# Varying an antibody against the toxin RelE

The antibody Fv in this series covered a largely helical surface of the toxin RelE from Actinomycetota. There, a cluster of arginines sat beside a histidine and a patch of leucines and alanines, with a strand along the edge. All structures and binding effects below were estimated by computation and would need experiments to confirm them.

Target sequence: MTAADSAPYEIALSRRARRNLHEDLPLEVAAAALETIQRAIATNPHRVGKPLDEPFDGFYSARRGTYRIIYRIDAAKHLVEIHSIRHRRDVYHL

Starting antibody: VH: QITLKESGPTLVKPTQTLTLTCTVSGFSSTRILVNWIRQPPGKALEWLGVIFSEGFTSYNAAFMSRLTITKDNSKNQVVLTMNNMDPVDTATYYCAREEMGEDEIGLVYWGQGTLVTVSS VL: DIQMTQSPSSLSASVGDRVTITCKASQDIYNELAWYQQKPGKAPKLLIYDASKRYTGVPDRFSGSGYGTDFTFTISSLQPEDIATYFCQQDRLLPFTFGQGTKLEIK

Antibody residues carry H: for the heavy chain or L: for the light chain, while unprefixed residues belong to RelE. Numbering is sequential along each chain. Each step was compared with the parent, the best design up to that point.

## Step 1: H:Phe52Met/H:Glu54Trp/H:Phe56Arg

These CDR-H2 mutations made the modelled interaction much weaker. In the parent, H:Phe52 lay against Leu13, Arg18 and Leu21, H:Glu54 against Leu27, Ala30 and Ala31, and H:Phe56 against Leu13, Leu34 and Gln38. The variant could not be placed reliably, but losing both phenyl rings while adding bulk and positive charge probably suited this mostly nonpolar patch poorly.

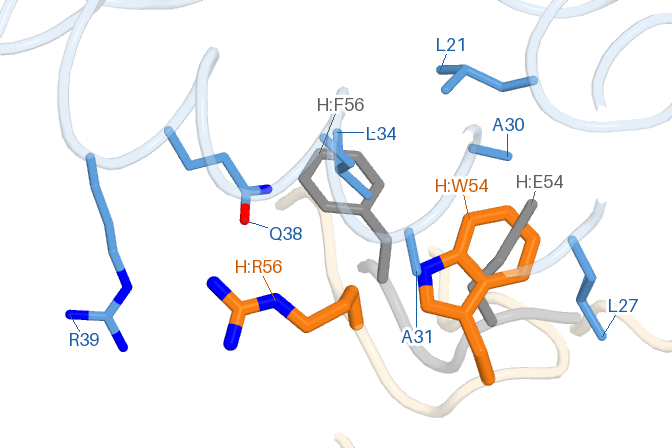
H:Glu54Trp/H:Phe56Arg near Leu27, Leu34 and Gln38, with old side chains gray, new ones orange and target residues blue. Dashes in these pictures mark polar contacts in a single prediction; the description keeps to bonds found in a majority of the models.

## Step 2: L:Glu32Asp/L:Leu93Gly/L:Leu94Phe

This trio was predicted to diminish binding sharply. L:Glu32 had formed a salt bridge with Arg15, L:Leu93 had covered Ala12, Ser14 and Glu81, and L:Leu94 had touched Leu13 and Arg18. No dependable structure emerged. A flexible glycine beside a bulky ring may have disturbed the backbone hydrogen bond between L:Leu94 and Leu13.

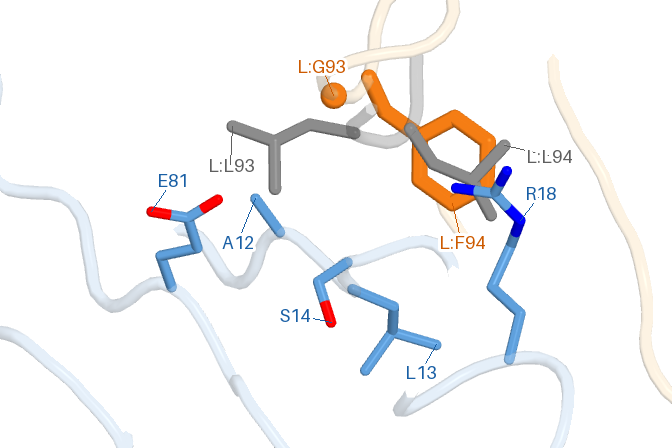
L:Leu93Gly/L:Leu94Phe beside Ala12, Leu13 and Ser14.

## Step 3: H:Glu98Asp/H:Gly101Ile/L:Leu93Pro

The modelled interaction got far weaker with these mutations, and the new contacts were uncertain. Aspartate may have been too short to keep the H:Glu98 salt bridge to Arg18. Isoleucine could have strained the loop where the H:Gly101 backbone bonded to Arg19, and proline could have distorted CDR-L3.

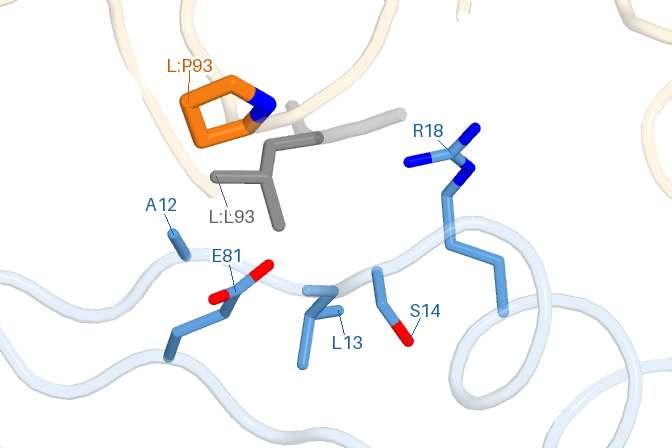
L:Leu93Pro with Ala12, Ser14 and Glu81.

## Step 4: L:Leu93Asp

On its own, L:Leu93Asp was predicted to diminish binding greatly. Although the variant gave no trustworthy complex, the chemistry suggested a reason: it replaced leucine's nonpolar contact with a negative charge next to the acidic Glu81.

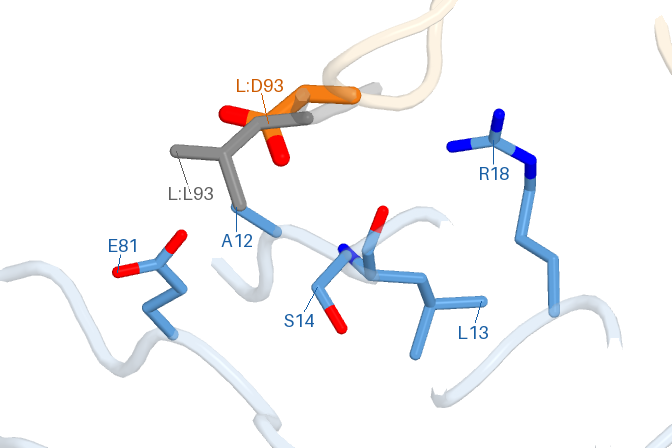
L:Leu93Asp with Ala12, Ser14 and Glu81.

## Step 5: H:Glu54Thr

With H:Glu54Thr, the modelled interaction got stronger, and the variant became the parent. Threonine kept the contacts with Leu27, Ala30 and Ala31 and added Leu34. A compact, neutral side chain with a methyl group probably fitted this hydrophobic patch better than a carboxylate, which is costly to pull out of water.

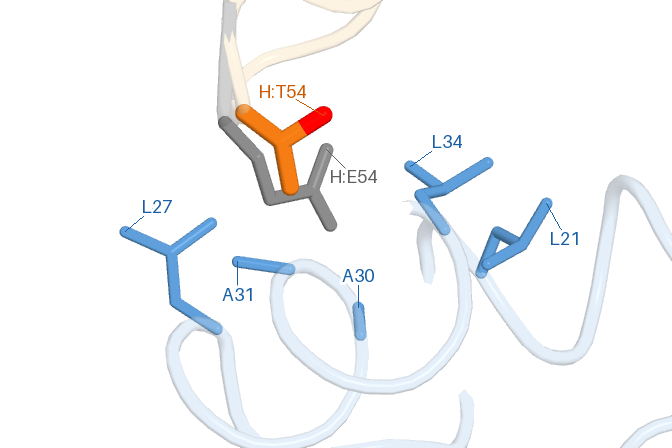
H:Glu54Thr among Leu27, Ala30, Ala31 and Leu34.

## Step 6: H:Arg31Val/H:Leu33Ser/L:Asp50Glu

Together these mutations greatly diminished predicted binding. H:Arg31 had hydrogen-bonded to the backbone of His22 and Leu25, H:Leu33 had rested on His22, and L:Asp50 had paired with Arg15. Valine's side chain cannot donate hydrogen bonds and serine offers little packing surface, but without a reliable structure the cause remained open.

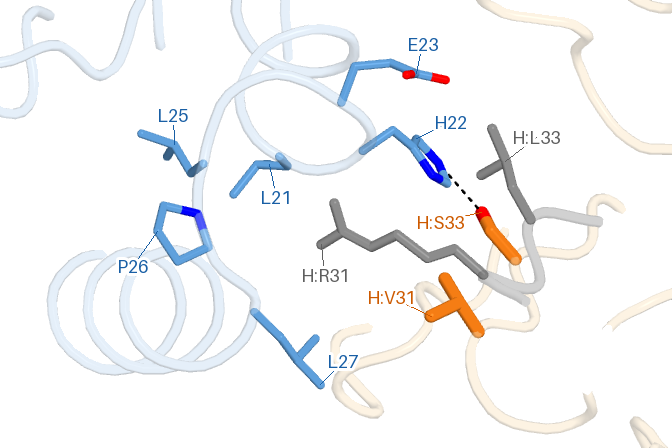
H:Arg31Val/H:Leu33Ser around His22, Leu25 and Leu27.

## Step 7: L:Asp91Asn

L:Asp91Asn weakened the modelled interaction. The backbone hydrogen bond to Arg18 survived, but the salt bridge to Arg15 disappeared, and H:Phe52 lost contact with Arg18. Because asparagine is nearly the same shape as aspartate, the result pointed to the value of a negative charge here.

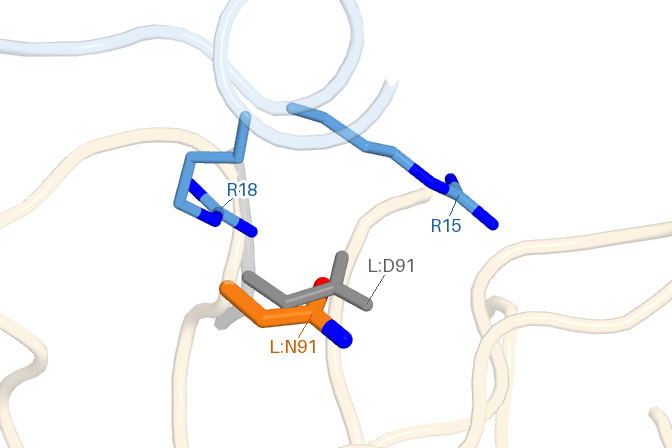
L:Asp91Asn next to Arg15 and Arg18.

## Step 8: H:Arg31Ser/H:Thr54Phe/H:Met100Tyr

This combination was predicted to diminish binding. H:Ser31 only grazed His22, giving up arginine's hydrogen bonds to the target backbone. H:Phe54 lost Leu34 despite its greater size, and H:Tyr100 exchanged Arg18 for Glu23 while keeping Arg19 and His22. Any of these losses could have contributed.

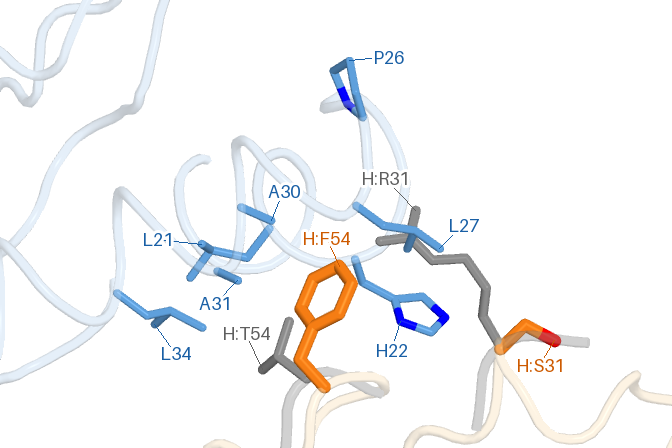
H:Arg31Ser/H:Thr54Phe near His22, Leu27 and Leu34.

## Step 9: L:Glu32Asp/L:Asp50Trp/L:Leu93Val

A much weaker modelled interaction followed these mutations, with no credible bound arrangement. L:Glu32 and L:Asp50 had both formed salt bridges with Arg15, so shortening one and replacing the other with a large neutral ring plausibly disrupted that pairing. Valine also had less reach toward Ser14 and Glu81.

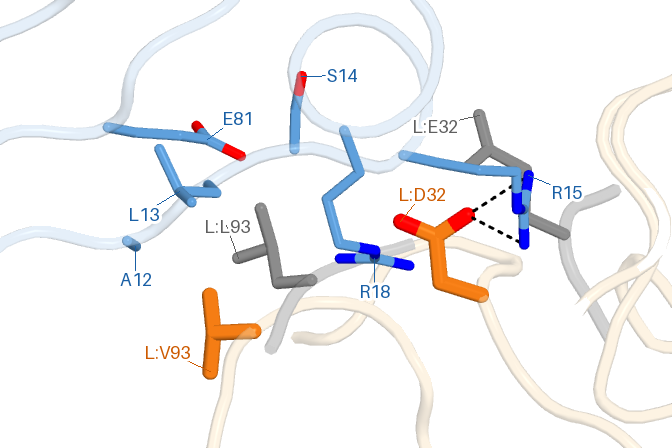
L:Glu32Asp/L:Leu93Val with Ser14, Arg15 and Glu81.

## Step 10: H:Met100Phe/H:Glu104Tyr/H:Ile105Leu

These CDR-H3 mutations were predicted to boost binding and were carried forward. Like methionine, H:Phe100 touched Arg18, Arg19 and His22, perhaps offering them a flatter, more rigid surface. H:Tyr104 met Arg15, where the parent's glutamate had made no lasting contact, while H:Leu105 lost isoleucine's contact with that arginine.

Elsewhere, Arg18 gained packing from H:Glu98 and a hydrogen bond from the L:Arg92 backbone, while L:Glu32 lost its salt bridge to Arg15. No single mutation could be credited.

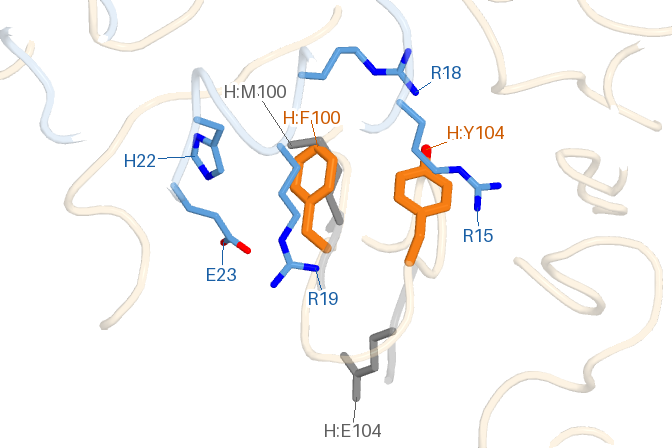
H:Met100Phe/H:Glu104Tyr beside Arg15, Arg18, Arg19 and His22.

## Step 11: H:Phe52Ser/H:Phe100Glu/L:Arg92Asp

This set left the modelled interaction far weaker and the antibody's position unresolved. It removed two rings that had both contacted Arg18 and His22. It also reversed the charge of L:Arg92, which had sat near Arg72 but formed a salt bridge with Glu81. Any benefit from adding acids near target arginines was apparently outweighed.

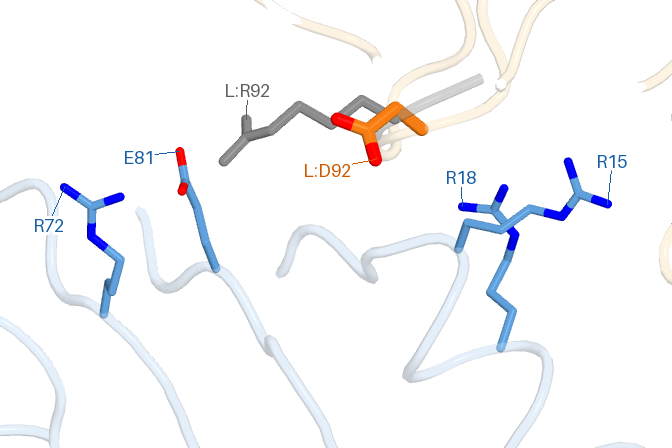
L:Arg92Asp with Arg15, Arg18, Arg72 and Glu81.

## Step 12: H:Val34Ile/H:Tyr104Glu/H:Leu105Ile

The modelled interaction grew stronger with these mutations, giving a new parent. Two of them restored starting residues: H:Ile105 regained contact with Arg15, while H:Glu104 had no persistent partner. H:Phe100 extended to Arg15 and Glu23, and the L:Glu32 salt bridge returned, although H:Glu98 lost its packing against Arg18 and H:Gly101 its bond to Arg19.

Like valine before it, H:Ile34 made no consistent target contact, so any contribution was presumably indirect.

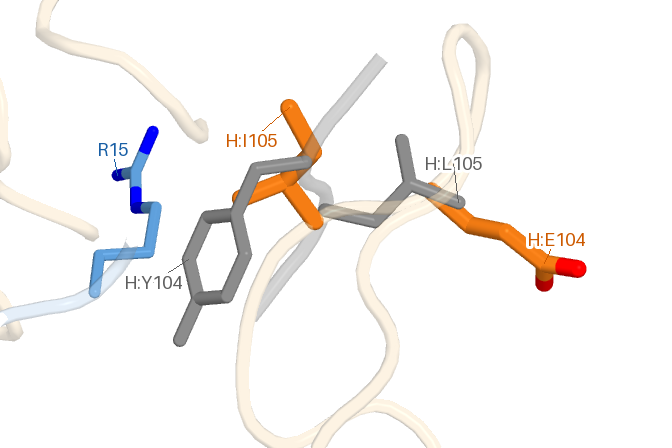
H:Tyr104Glu/H:Leu105Ile near Arg15, with the previous antibody overlaid on the new pose.

## Step 13: H:Phe52Thr/H:Phe100Trp/L:Gln27Trp

Predicted binding was sharply diminished by this trio. H:Thr52 merely brushed Leu34, whereas phenylalanine had covered Leu13, Arg18, Leu21 and His22. H:Trp100 lost Arg15 and Arg18, and L:Trp27 gave up glutamine's hydrogen bond to Lys77. H:Gly101 and H:Glu104 gained contacts while H:Thr54, H:Ile105 and L:Arg92 lost some, suggesting a wider shift in fit.

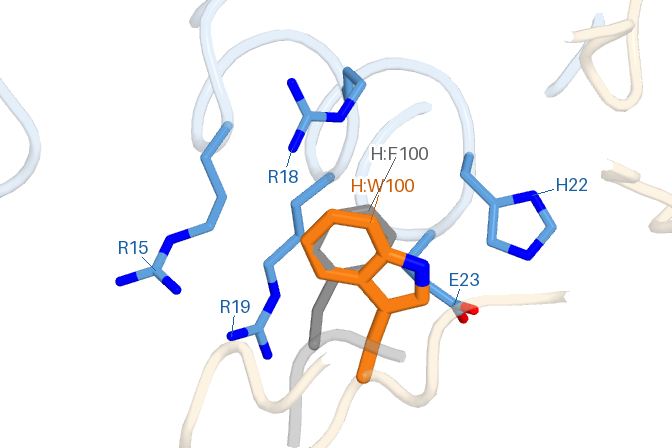
H:Phe100Trp with Arg15, Arg18, Arg19, His22 and Glu23.

## Step 14: L:Tyr30Leu

L:Tyr30Leu left predicted binding essentially unchanged, and the parent was kept. Tyrosine had only skimmed Arg72, and leucine found no regular partner, consistent with a peripheral position. L:Leu93 lost contact with Ala12 at no evident cost.

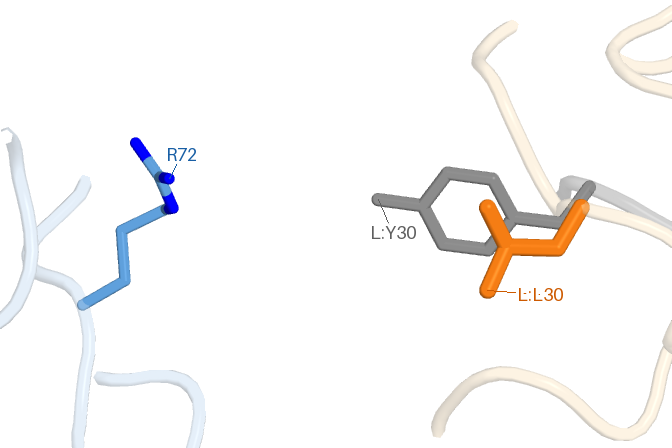
L:Tyr30Leu near Arg72.

## Step 15: L:Leu94Ile

The modelled interaction stayed about the same with L:Leu94Ile, which was not adopted. Isoleucine preserved the backbone hydrogen bond with Leu13 and the packing against Leu13 and Arg18, as might be expected of a similar hydrophobe. The L:Glu32 salt bridge to Arg15 dropped out without a clear penalty.

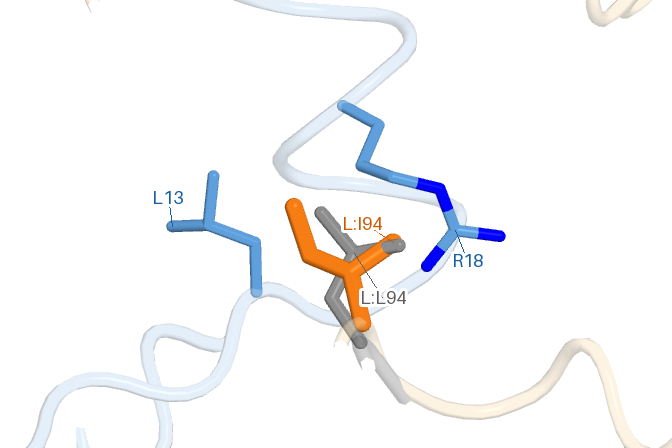
L:Leu94Ile against Leu13 and Arg18.

## The best design: H:Val34Ile/H:Glu54Thr/H:Met100Phe

The step 12 variant ranked highest, with a modelled interaction far stronger than the starting antibody's. Of its three net mutations, only H:Glu54Thr was tested alone.

Final antibody: VH: QITLKESGPTLVKPTQTLTLTCTVSGFSSTRILINWIRQPPGKALEWLGVIFSTGFTSYNAAFMSRLTITKDNSKNQVVLTMNNMDPVDTATYYCAREEFGEDEIGLVYWGQGTLVTVSS VL: DIQMTQSPSSLSASVGDRVTITCKASQDIYNELAWYQQKPGKAPKLLIYDASKRYTGVPDRFSGSGYGTDFTFTISSLQPEDIATYFCQQDRLLPFTFGQGTKLEIK

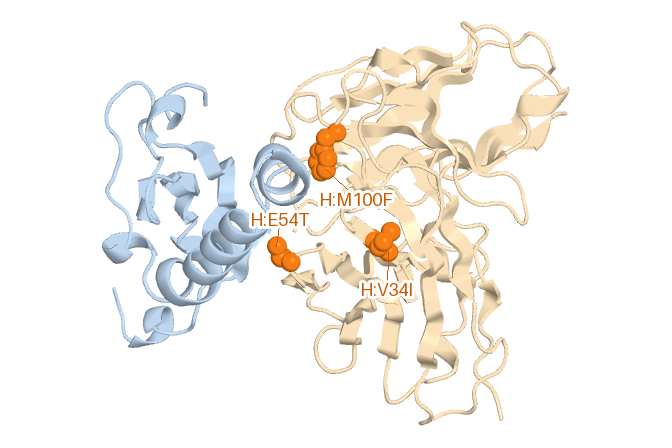
The final complex, with RelE pale blue, the antibody pale orange and the side chains of H:Val34Ile/H:Glu54Thr/H:Met100Phe as orange spheres.

## What RelE wants from a binder

The predictions favored acids placed precisely at the target's arginines: L:Asp91, L:Asp50 and, less consistently, L:Glu32 at Arg15, and H:Glu98 at Arg18. The evidence was most direct for L:Asp91.

Around those charges, the preferred design used phenylalanines at H:52, H:56 and H:100, small neutral threonine at H:54, and leucine at L:93, with either leucine or isoleucine serving at L:94. H:Arg31 supplied hydrogen bonds to the target backbone. Support for that arginine and the rings came only from combined mutations.

The models argued against acids at H:54 or L:93, against neutralizing L:Asp91 and, more tentatively, against replacing H:Phe52 or shortening H:Arg31. Even on this arginine-rich surface, they favored negative charge where it could form a salt bridge, and close-fitting neutral side chains over the hydrophobic patch.